# Tuning a minibinder against a DinB family protein

The target is a DinB family protein from Macrococcus, or possibly one domain of it: MISIIEPIFKQIECQVESIKMLANKVDIFMLEQEIYPGGRTCFELLTHIALIPEADLMIIKGAGKSEMDDYYHYWQKEVTSIEVFEARLELSMNILLDFYNQLEEDEMLNMKMTYWQTRQTYLDWLLVILTHLTHHRAQLYSAIKQFGDDEGLSNLFE

The starting binder has 65 residues: MTQNEEIFQALKRSMDRAAHEYKHDPDEAKGLMKLVFNILAPFVDEETRKKMKAEYERRVKEFFN

In silico complex, binder last:
């Protein structure tokens, strides 16, 4: 594994652990609340987050729109609880880690194409995954703060 | 292209993406640009790091103007 990948994965793991802590603060009534008007519910956001590592990997490895639509449709129905969410997120992370651990240095910097015609290296894409997770963690935090008790959040990010 | 240059281009692409994706939340966009800069900076030589810092500072300044 090249040395630049390791600190990016450290940050991704930090986001994942923080997201799991946030998810344990979500009660049953919050799960059905839209994170903003017309947006995902809190449960839909968690489901999406659990899939990010594997889904984004599938995309950069060449998955097309139809394959990704089928993947999301399947998992939308299968992530049914916080426990399933955590298990799926952990599996998704292990898939991502295993792929990146096996990359050669020259492969890391080769350009790949997403199905919407954006060119990215595998290094670029790992940074995309990090920032994608960081964004959705912020959305989750904001939703919990809006609909939950602030006391449950005061020490979560420290 | 050298590894230093490849990493510099990766930073620029990441900052372009953050500016585009989060144009309506400048504080988030700036935070994500800073995160990526801090992660990548140790892996380049001093000359490239200075270029990266200058590009980051330029984009943050322009983004908020």
């Amino acid at each position: 594994m090249i040395s630049i990948i390791e600190p990016i994965f450290k940050q991704i793991e930090c986001q994942v652990e923080s997201i799991k802590m946030l998810a344990n603060k979500v009660d049953i009534f919050m799960l059905e609340q839209e994170i903003y008007p017309g947006g995902r519910t809190c449960f839909e956001l968690l489901t999406h987050i659990a899939l990010i590592p594997e889904a984004d990997l599938m995309i950069i490895k060449g998955a097309g729109k139809s394959e990704m639509d089928d993947y999301y449709h399947y998992w939308q129905k299968e992530v049914t609880s916080i426990e399933v969410f955590e298990a799926r997120l952990e599996l998704s992370m292990n898939i991502l880690l295993d792929f990146y651990n096996q990359l050669e240095e020259d492969e890391m910097l080769n350009m790949k194409m997403t199905y919407w015609q954006t060119r990215q290296t595998y290094l670029d894409w790992l940074l995309v995954i990090l920032t994608h997770l960081t964004h959705h963690r912020a959305q989750l935090y904001s939703a919990i703060k809006q609909f939950g008790d602030d006391e449950g959040l005061s020490n979560l990010f420290e | 292209m050298t590894q230093n240059e490849e990493i510099f281009q990766a930073l620029k692409r990441s900052m372009d993406r953050a500016a585009h994706e989060y144009k309506h939340d400048p504080d988030e966009a700036k935070g994500l640009m800073k995160l990526v800069f801090n992660i990548l900076a140790p892996f380049v030589d001093e000359e490239t790091r200075k270029k990266m810092k200058a590009e980051y500072e330029r984009r943050v300044k322009e983004f908020f103007n």

The site is mostly helical. The target offers nonpolar side chains such as Ile4, Ile8, Leu123, Leu127, Val128 and Leu130, alongside polar Asp124, Thr131, Thr134 and His135. All structures and binding effects here come from computation, not measurement. Each step mutates the best design so far.

## Ala10Val and Ser14Ala

In the binder's first helix, Ala10 only grazes target Leu123 and Asp124, and Ser14 has no lasting target contact. What do Ala10Val and Ser14Ala do?

The modelled interaction gets stronger, and both mutations are kept. Val10 packs against both target residues, while Ala14 makes no steady contact. Valine probably fills spare room, though the step does not separate the two mutations.

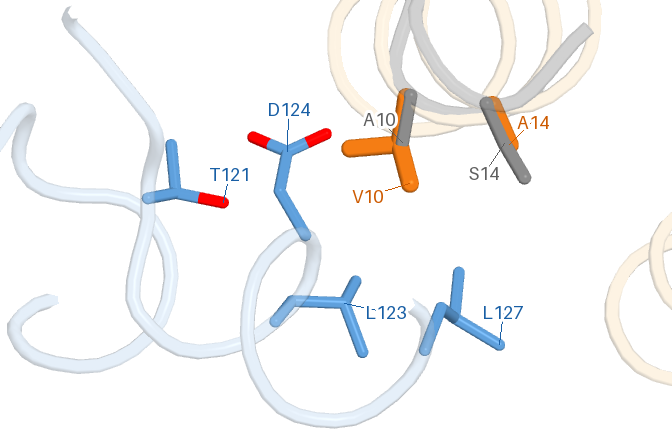
Ala10Val and Ser14Ala near target Leu123 and Asp124, with old side chains gray, new ones orange and target residues blue. Only one of the repeated predictions is pictured each time, with dashes for its possible hydrogen bonds; only those that persist from model to model count as bonds in the text.

## Leu35Trp and Val36Thr

In the binder's second helix, Leu35 touches target Gln11 and Leu130, and Val36 meets target Leu127. How do Leu35Trp and Val36Thr fare?

Predicted binding hardly changes, and neither is kept. Trp35 also reaches target Ile8 and Leu127, but Thr36 only brushes the latter, so a gain and a loss may cancel.

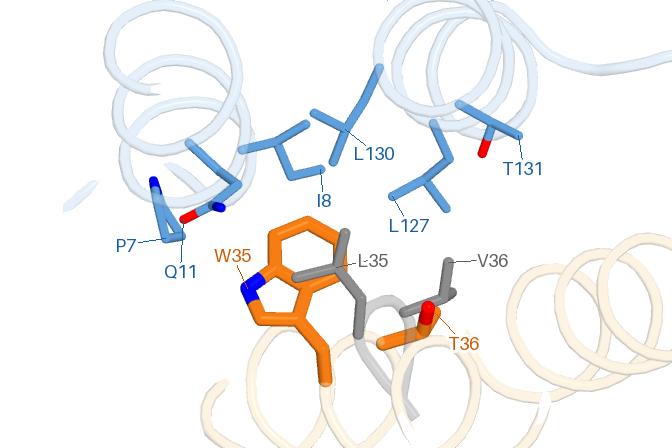
Leu35Trp and Val36Thr with target Ile8, Gln11, Leu127 and Leu130.

## Tyr22Leu

Binder Tyr22, in the first helix, rests against target His135. What happens when Tyr22Leu removes its ring?

The mutation is predicted to strengthen binding and is carried forward. Leu22 touches target Thr134 and His135, and binder Glu21 gains packing with target Thr131 and a backbone hydrogen bond to His135. The smaller side chain may let the helix settle closer.

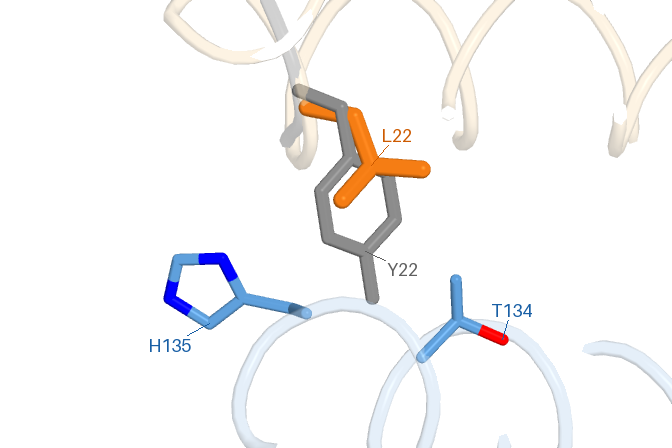
Tyr22Leu beside target Thr134 and His135, with the old binder overlaid on the new pose.

## His24Gly and Glu28Leu

The binder's loop residue His24 has no stable target contact, while Glu28 in its second helix now forms a salt bridge with target Arg137. What follows from His24Gly and Glu28Leu?

The pair outperforms in silico, and both stay. The salt bridge gives way to Leu28 lying against target Thr134. Leucine may suit that threonine's methyl group, or Gly24, which makes no contact, may ease the turn.

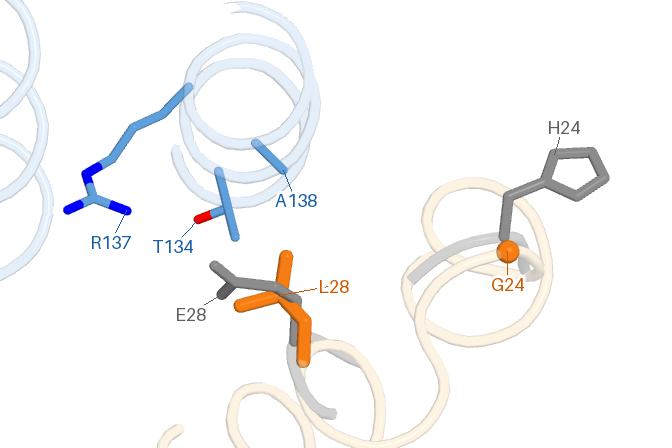
Glu28Leu and His24Gly with target Thr134, Arg137 and Ala138.

## Arg17Ala and Val36Ala

Binder Arg17 reaches from the first helix to target Val128 and Thr131, and binder Val36 touches target Leu127. What comes of trimming both with Arg17Ala and Val36Ala?

The modelled interaction gets weaker, so the pair is dropped. Ala17 scarcely reaches its partners, and Ala36 loses its own. Lost packing at either position could be responsible.

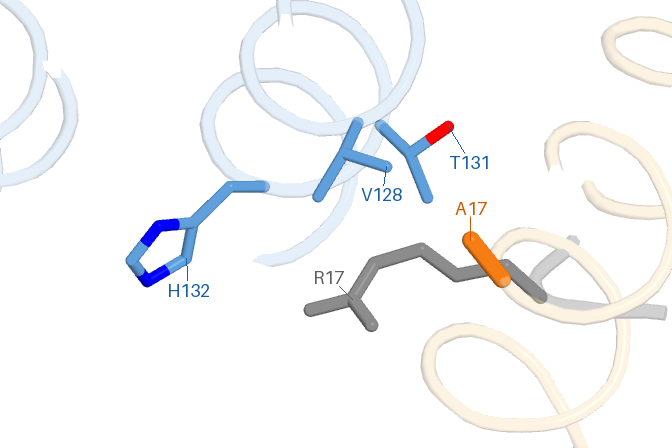
Arg17Ala near target Val128 and Thr131.

## Ile7Met and Val36Thr

Ile7, in the binder's first helix, contacts target Ile4, while binder Val36 sits against target Leu127. Do Ile7Met and Val36Thr make a difference?

They are expected to reduce affinity and are discarded. Met7 adds target Leu123 and Thr36 retains its partner, so the contacts do not explain the decline.

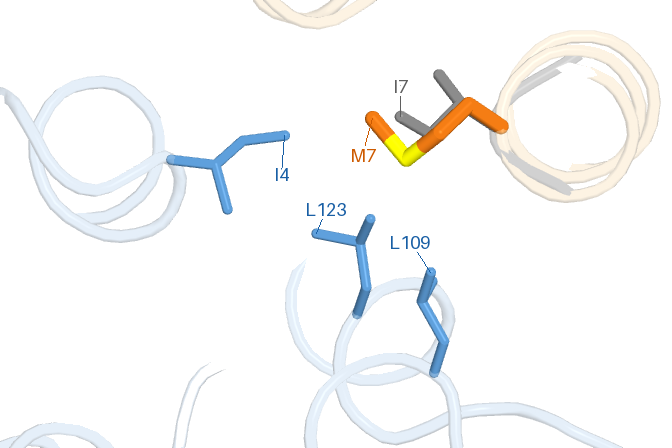
Ile7Met with target Ile4, Leu109 and Leu123.

## Arg17Ile and Leu22Tyr

Binder Arg17 lies across target Val128 and Thr131, and binder Leu22 against target His135. Where do Arg17Ile and Leu22Tyr lead?

The design underperforms badly in silico and is set aside. Ile17 only skims the target. Tyr22 hydrogen-bonds to the backbone of target Thr131, but binder Glu21 and Leu28 lose their contacts. This fits the earlier preference for leucine over tyrosine, although isoleucine may share the blame.

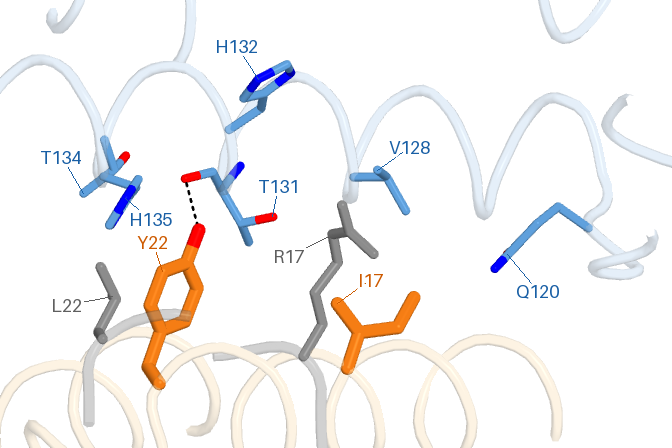
Arg17Ile and Leu22Tyr with target Val128, Thr131 and His135.

## Val10Gln and Leu35Tyr

Binder Val10 contacts target Leu123 and Asp124, and binder Leu35 meets target Gln11. What is the effect of adding polar groups through Val10Gln and Leu35Tyr?

The pair is predicted to weaken binding greatly and is not kept. Gln10 hydrogen-bonds to target Thr121, and Tyr35 to the backbone of target Pro7. These bonds may not repay the cost of fitting larger groups and stripping away their water.

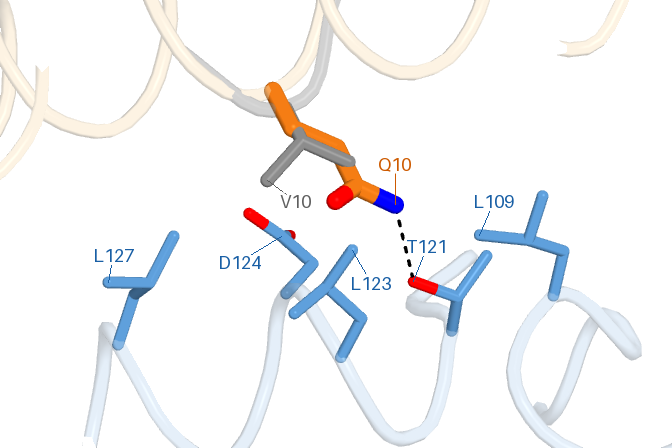
Val10Gln among target Thr121, Leu123 and Asp124.

## Glu21Lys and Tyr56Phe

Binder Glu21 touches target Thr131 and has a backbone hydrogen bond to target His135. Tyr56, in the binder's third helix, has no steady target partner. How do Glu21Lys and Tyr56Phe compare?

They perform about the same in silico and are left behind. Lys21 packs against both target residues without that hydrogen bond, and Phe56 stays out of the interface.

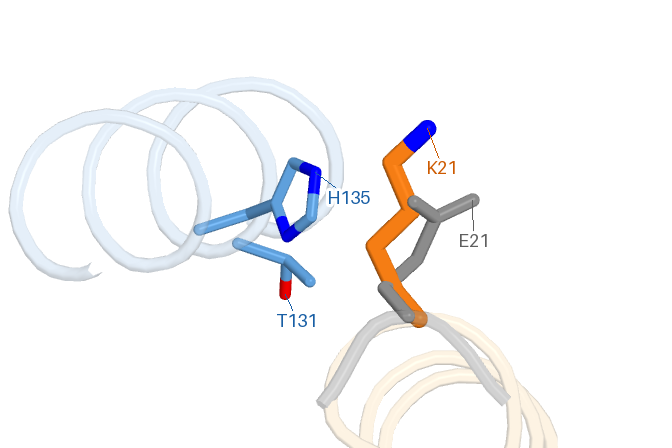
Glu21Lys beside target Thr131 and His135.

## Glu21Lys alone

What does Glu21Lys do by itself, given the glutamate's contacts with target Thr131 and His135?

It is predicted to be tolerated, without gain, so glutamate stays. The packing and backbone hydrogen bond both persist, suggesting that charge matters little here.

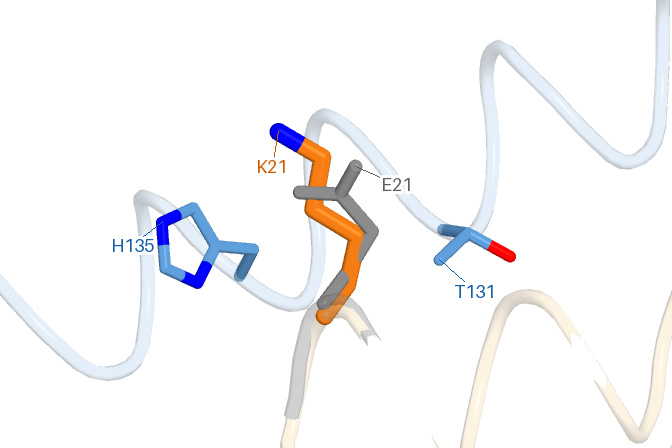
Glu21Lys alone, with target Thr131 and His135.

## Gln3Arg

Early in the binder's first helix, Gln3 leans on target Leu109. Does the positive charge of Gln3Arg matter?

Expected affinity stays level, and glutamine remains. Arg3 trades that packing for a salt bridge with target Glu105, perhaps an even exchange at the edge of the site.

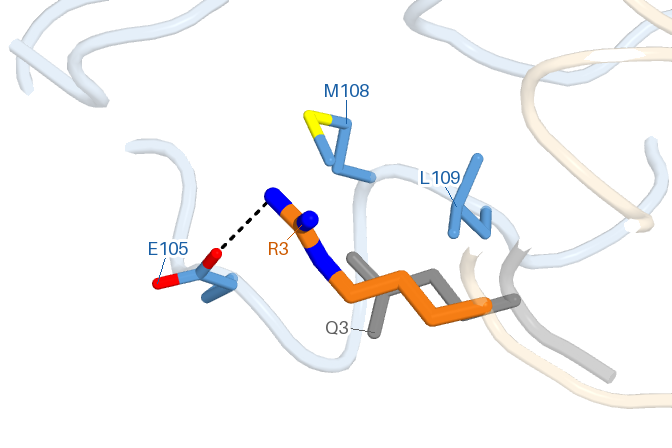
Gln3Arg near target Glu105 and Leu109.

## Leu35Ile

Binder Leu35 touches target Gln11. What if Leu35Ile moves the side chain's branch point?

The modelled interaction holds steady, and leucine is retained. Ile35 makes the same contact, so exact shape seems unimportant here.

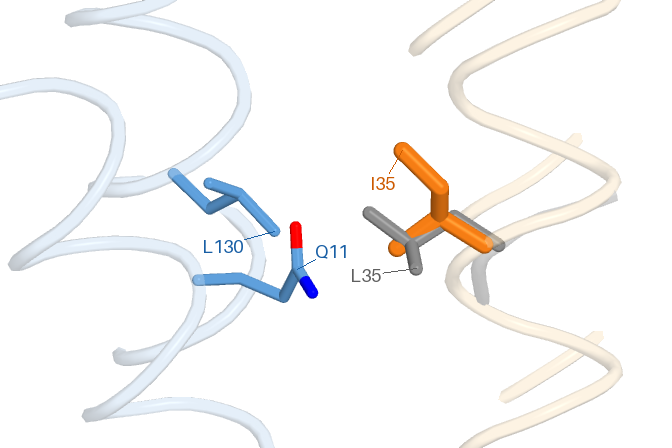
Leu35Ile with target Gln11 and Leu130.

## Arg17Phe and Pro42Gly

Binder Arg17 covers target Val128 and Thr131, while the binder's loop residue Pro42 lacks a regular target contact. What do Arg17Phe and Pro42Gly bring?

The pair is predicted to be neutral and is not adopted. Phe17 covers the same residues, hinting that arginine serves here more as a packing surface than as a charge.

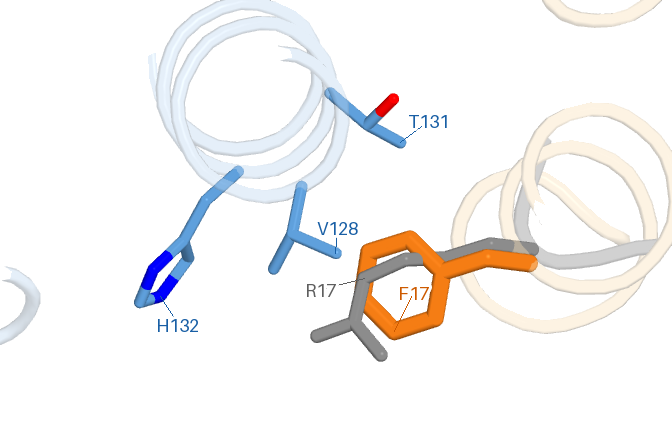
Arg17Phe beside target Val128 and Thr131.

## Val10Met and Leu22Asn

Binder Val10 sits against target Leu123 and Asp124, and binder Leu22 against target His135. How does the interface respond to Val10Met and Leu22Asn?

The modelled interaction gets much weaker, and both are rejected. Met10 keeps only target Leu123. Asn22 hydrogen-bonds to target His135 instead of packing, and binder Glu21 loses its contacts. Methionine's length, asparagine's polarity or both may disturb the fit.

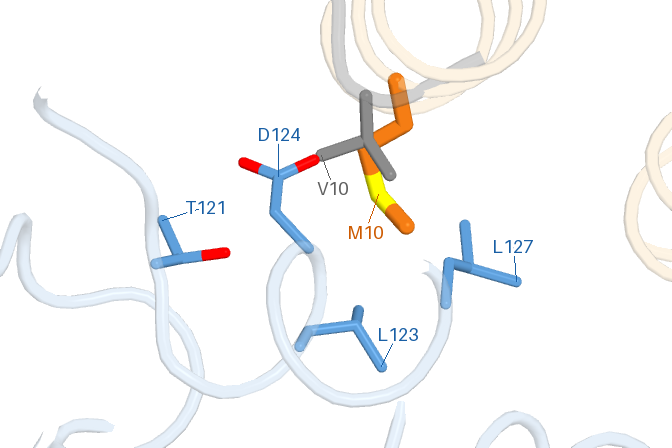
Val10Met near target Leu123 and Asp124.

## Val10Lys

Binder Val10 touches both nonpolar Leu123 and acidic Asp124 on the target. What does Val10Lys do there?

It is predicted to be severely damaging, so valine stays. No reliable bound arrangement emerges, leaving the new contacts unknown. A long, charged side chain plausibly fits poorly, even with an acid nearby.

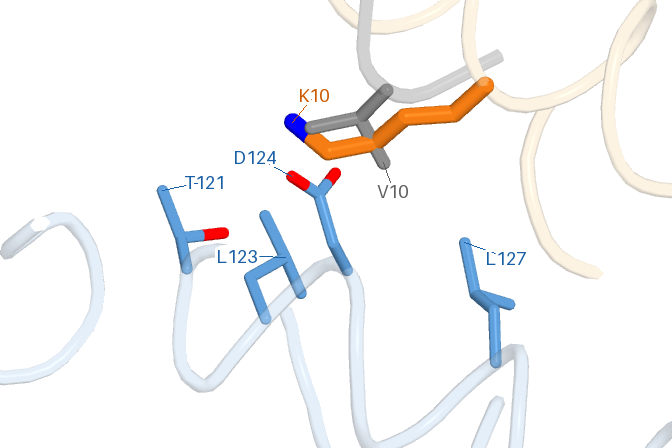
Val10Lys with target Leu123, Asp124 and Leu127.

## Leu32Phe

In the binder's second helix, Leu32 rests on target Leu130 and Thr131. What does the ring of Leu32Phe change?

Predicted binding is much the same, and leucine remains. Phe32 also reaches target Thr134, so there appears to be room for extra bulk but little reward.

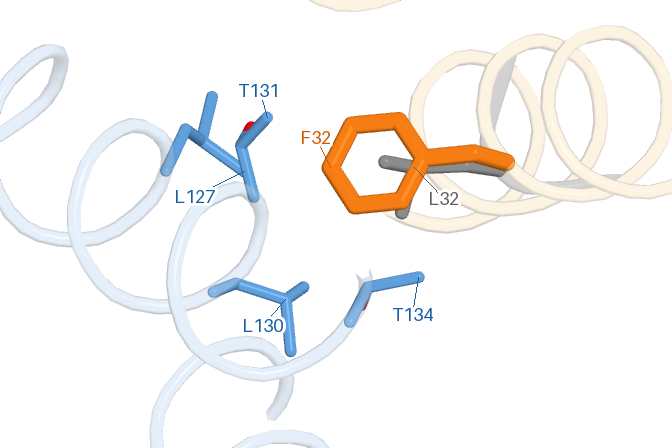
Leu32Phe beside target Leu130, Thr131 and Thr134.

## Val10Thr and Arg17Lys

Binder Val10 meets target Leu123 and Asp124, and binder Arg17 meets target Val128 and Thr131. How do Val10Thr and Arg17Lys turn out?

They are predicted to be tolerated but no better, and are not kept. Thr10 packs against target Leu123 and hydrogen-bonds to Asp124, while Lys17 preserves arginine's contacts. Threonine's valine-like shape suggests that size matters more than polarity at position 10.

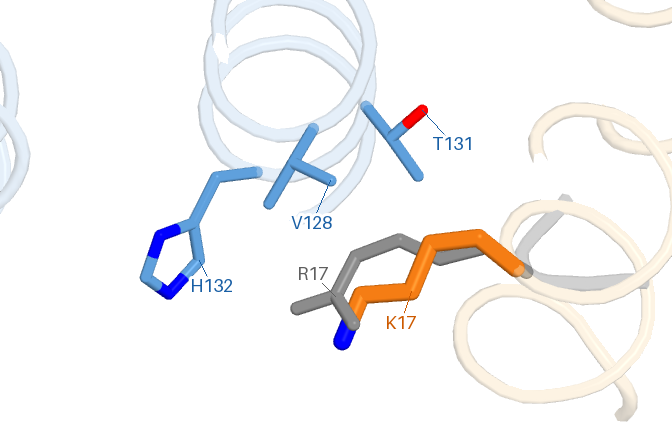
Arg17Lys near target Val128 and Thr131.

## Ala14Gly and Leu32Ala

Binder Ala14 now lightly touches target Leu127, and binder Leu32 contacts target Leu130 and Thr131. What results from Ala14Gly and Leu32Ala?

The pair is expected to reduce affinity sharply and is dropped. Gly14 has no steady contact, and binder Ala32, Leu28 and Leu35 all meet target Phe157, suggesting a shifted pose. Lost leucine bulk or a helix loosened by glycine could be the cause.

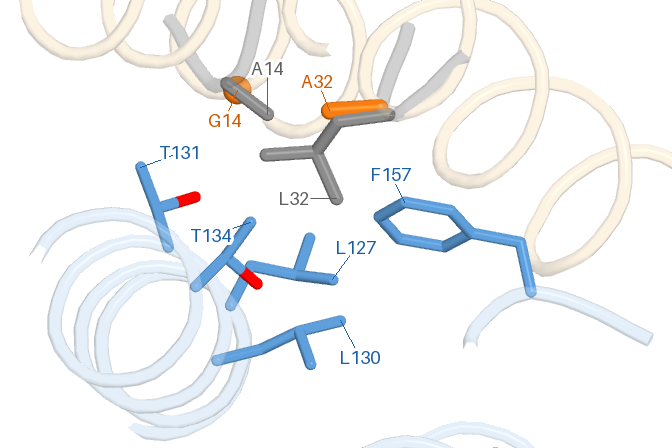
Leu32Ala and Ala14Gly with target Leu127, Leu130, Thr131 and Phe157.

## The resulting design and what the target wants

The best design overall carries Ala10Val, Ser14Ala, Tyr22Leu, His24Gly and Glu28Leu: MTQNEEIFQVLKRAMDRAAHELKGDPDLAKGLMKLVFNILAPFVDEETRKKMKAEYERRVKEFFN

It far outperforms the starting binder in silico, and its interface is predicted with confidence.

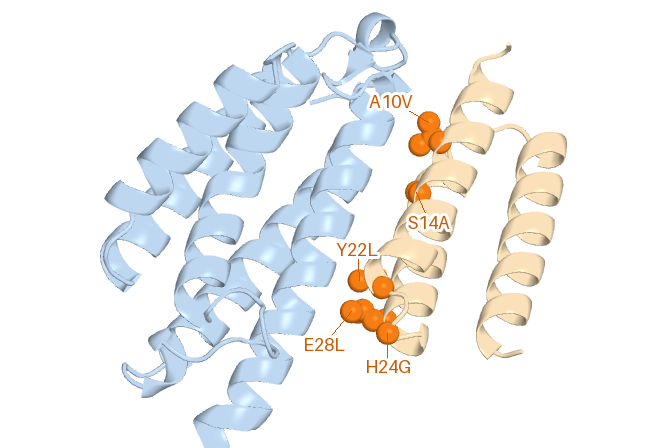
The final complex, with the target pale blue, the binder pale orange and the mutated side chains as orange spheres.

The predictions favor close, largely nonpolar packing from two binder helices. Position 10 suits compact, branched valine or threonine against target Leu123 and Asp124. Position 22 prefers leucine to tyrosine beside target His135, the only gain traced to a single mutation. Position 17 seems to need the reach of arginine, lysine or phenylalanine across target Val128 and Thr131.

On the second helix, the models favor Leu28 against target Thr134, together with glycine in the preceding loop, and leucine or phenylalanine at position 32 over target Leu130 and Thr131. Binder Val36 covers target Leu127, while binder Ile7, Ile39, Leu40 and Phe43 cover the patch around target Ile4 and Ile8. Binder positions 3, 21 and 35 allow some variation.

The predictions argue against long side chains at position 10. Less certainly, since the mutations came in pairs, they also disfavor asparagine at 22 and alanine at 17, 32 or 36. They give little reason to sacrifice a snug fit for an extra hydrogen bond or salt bridge.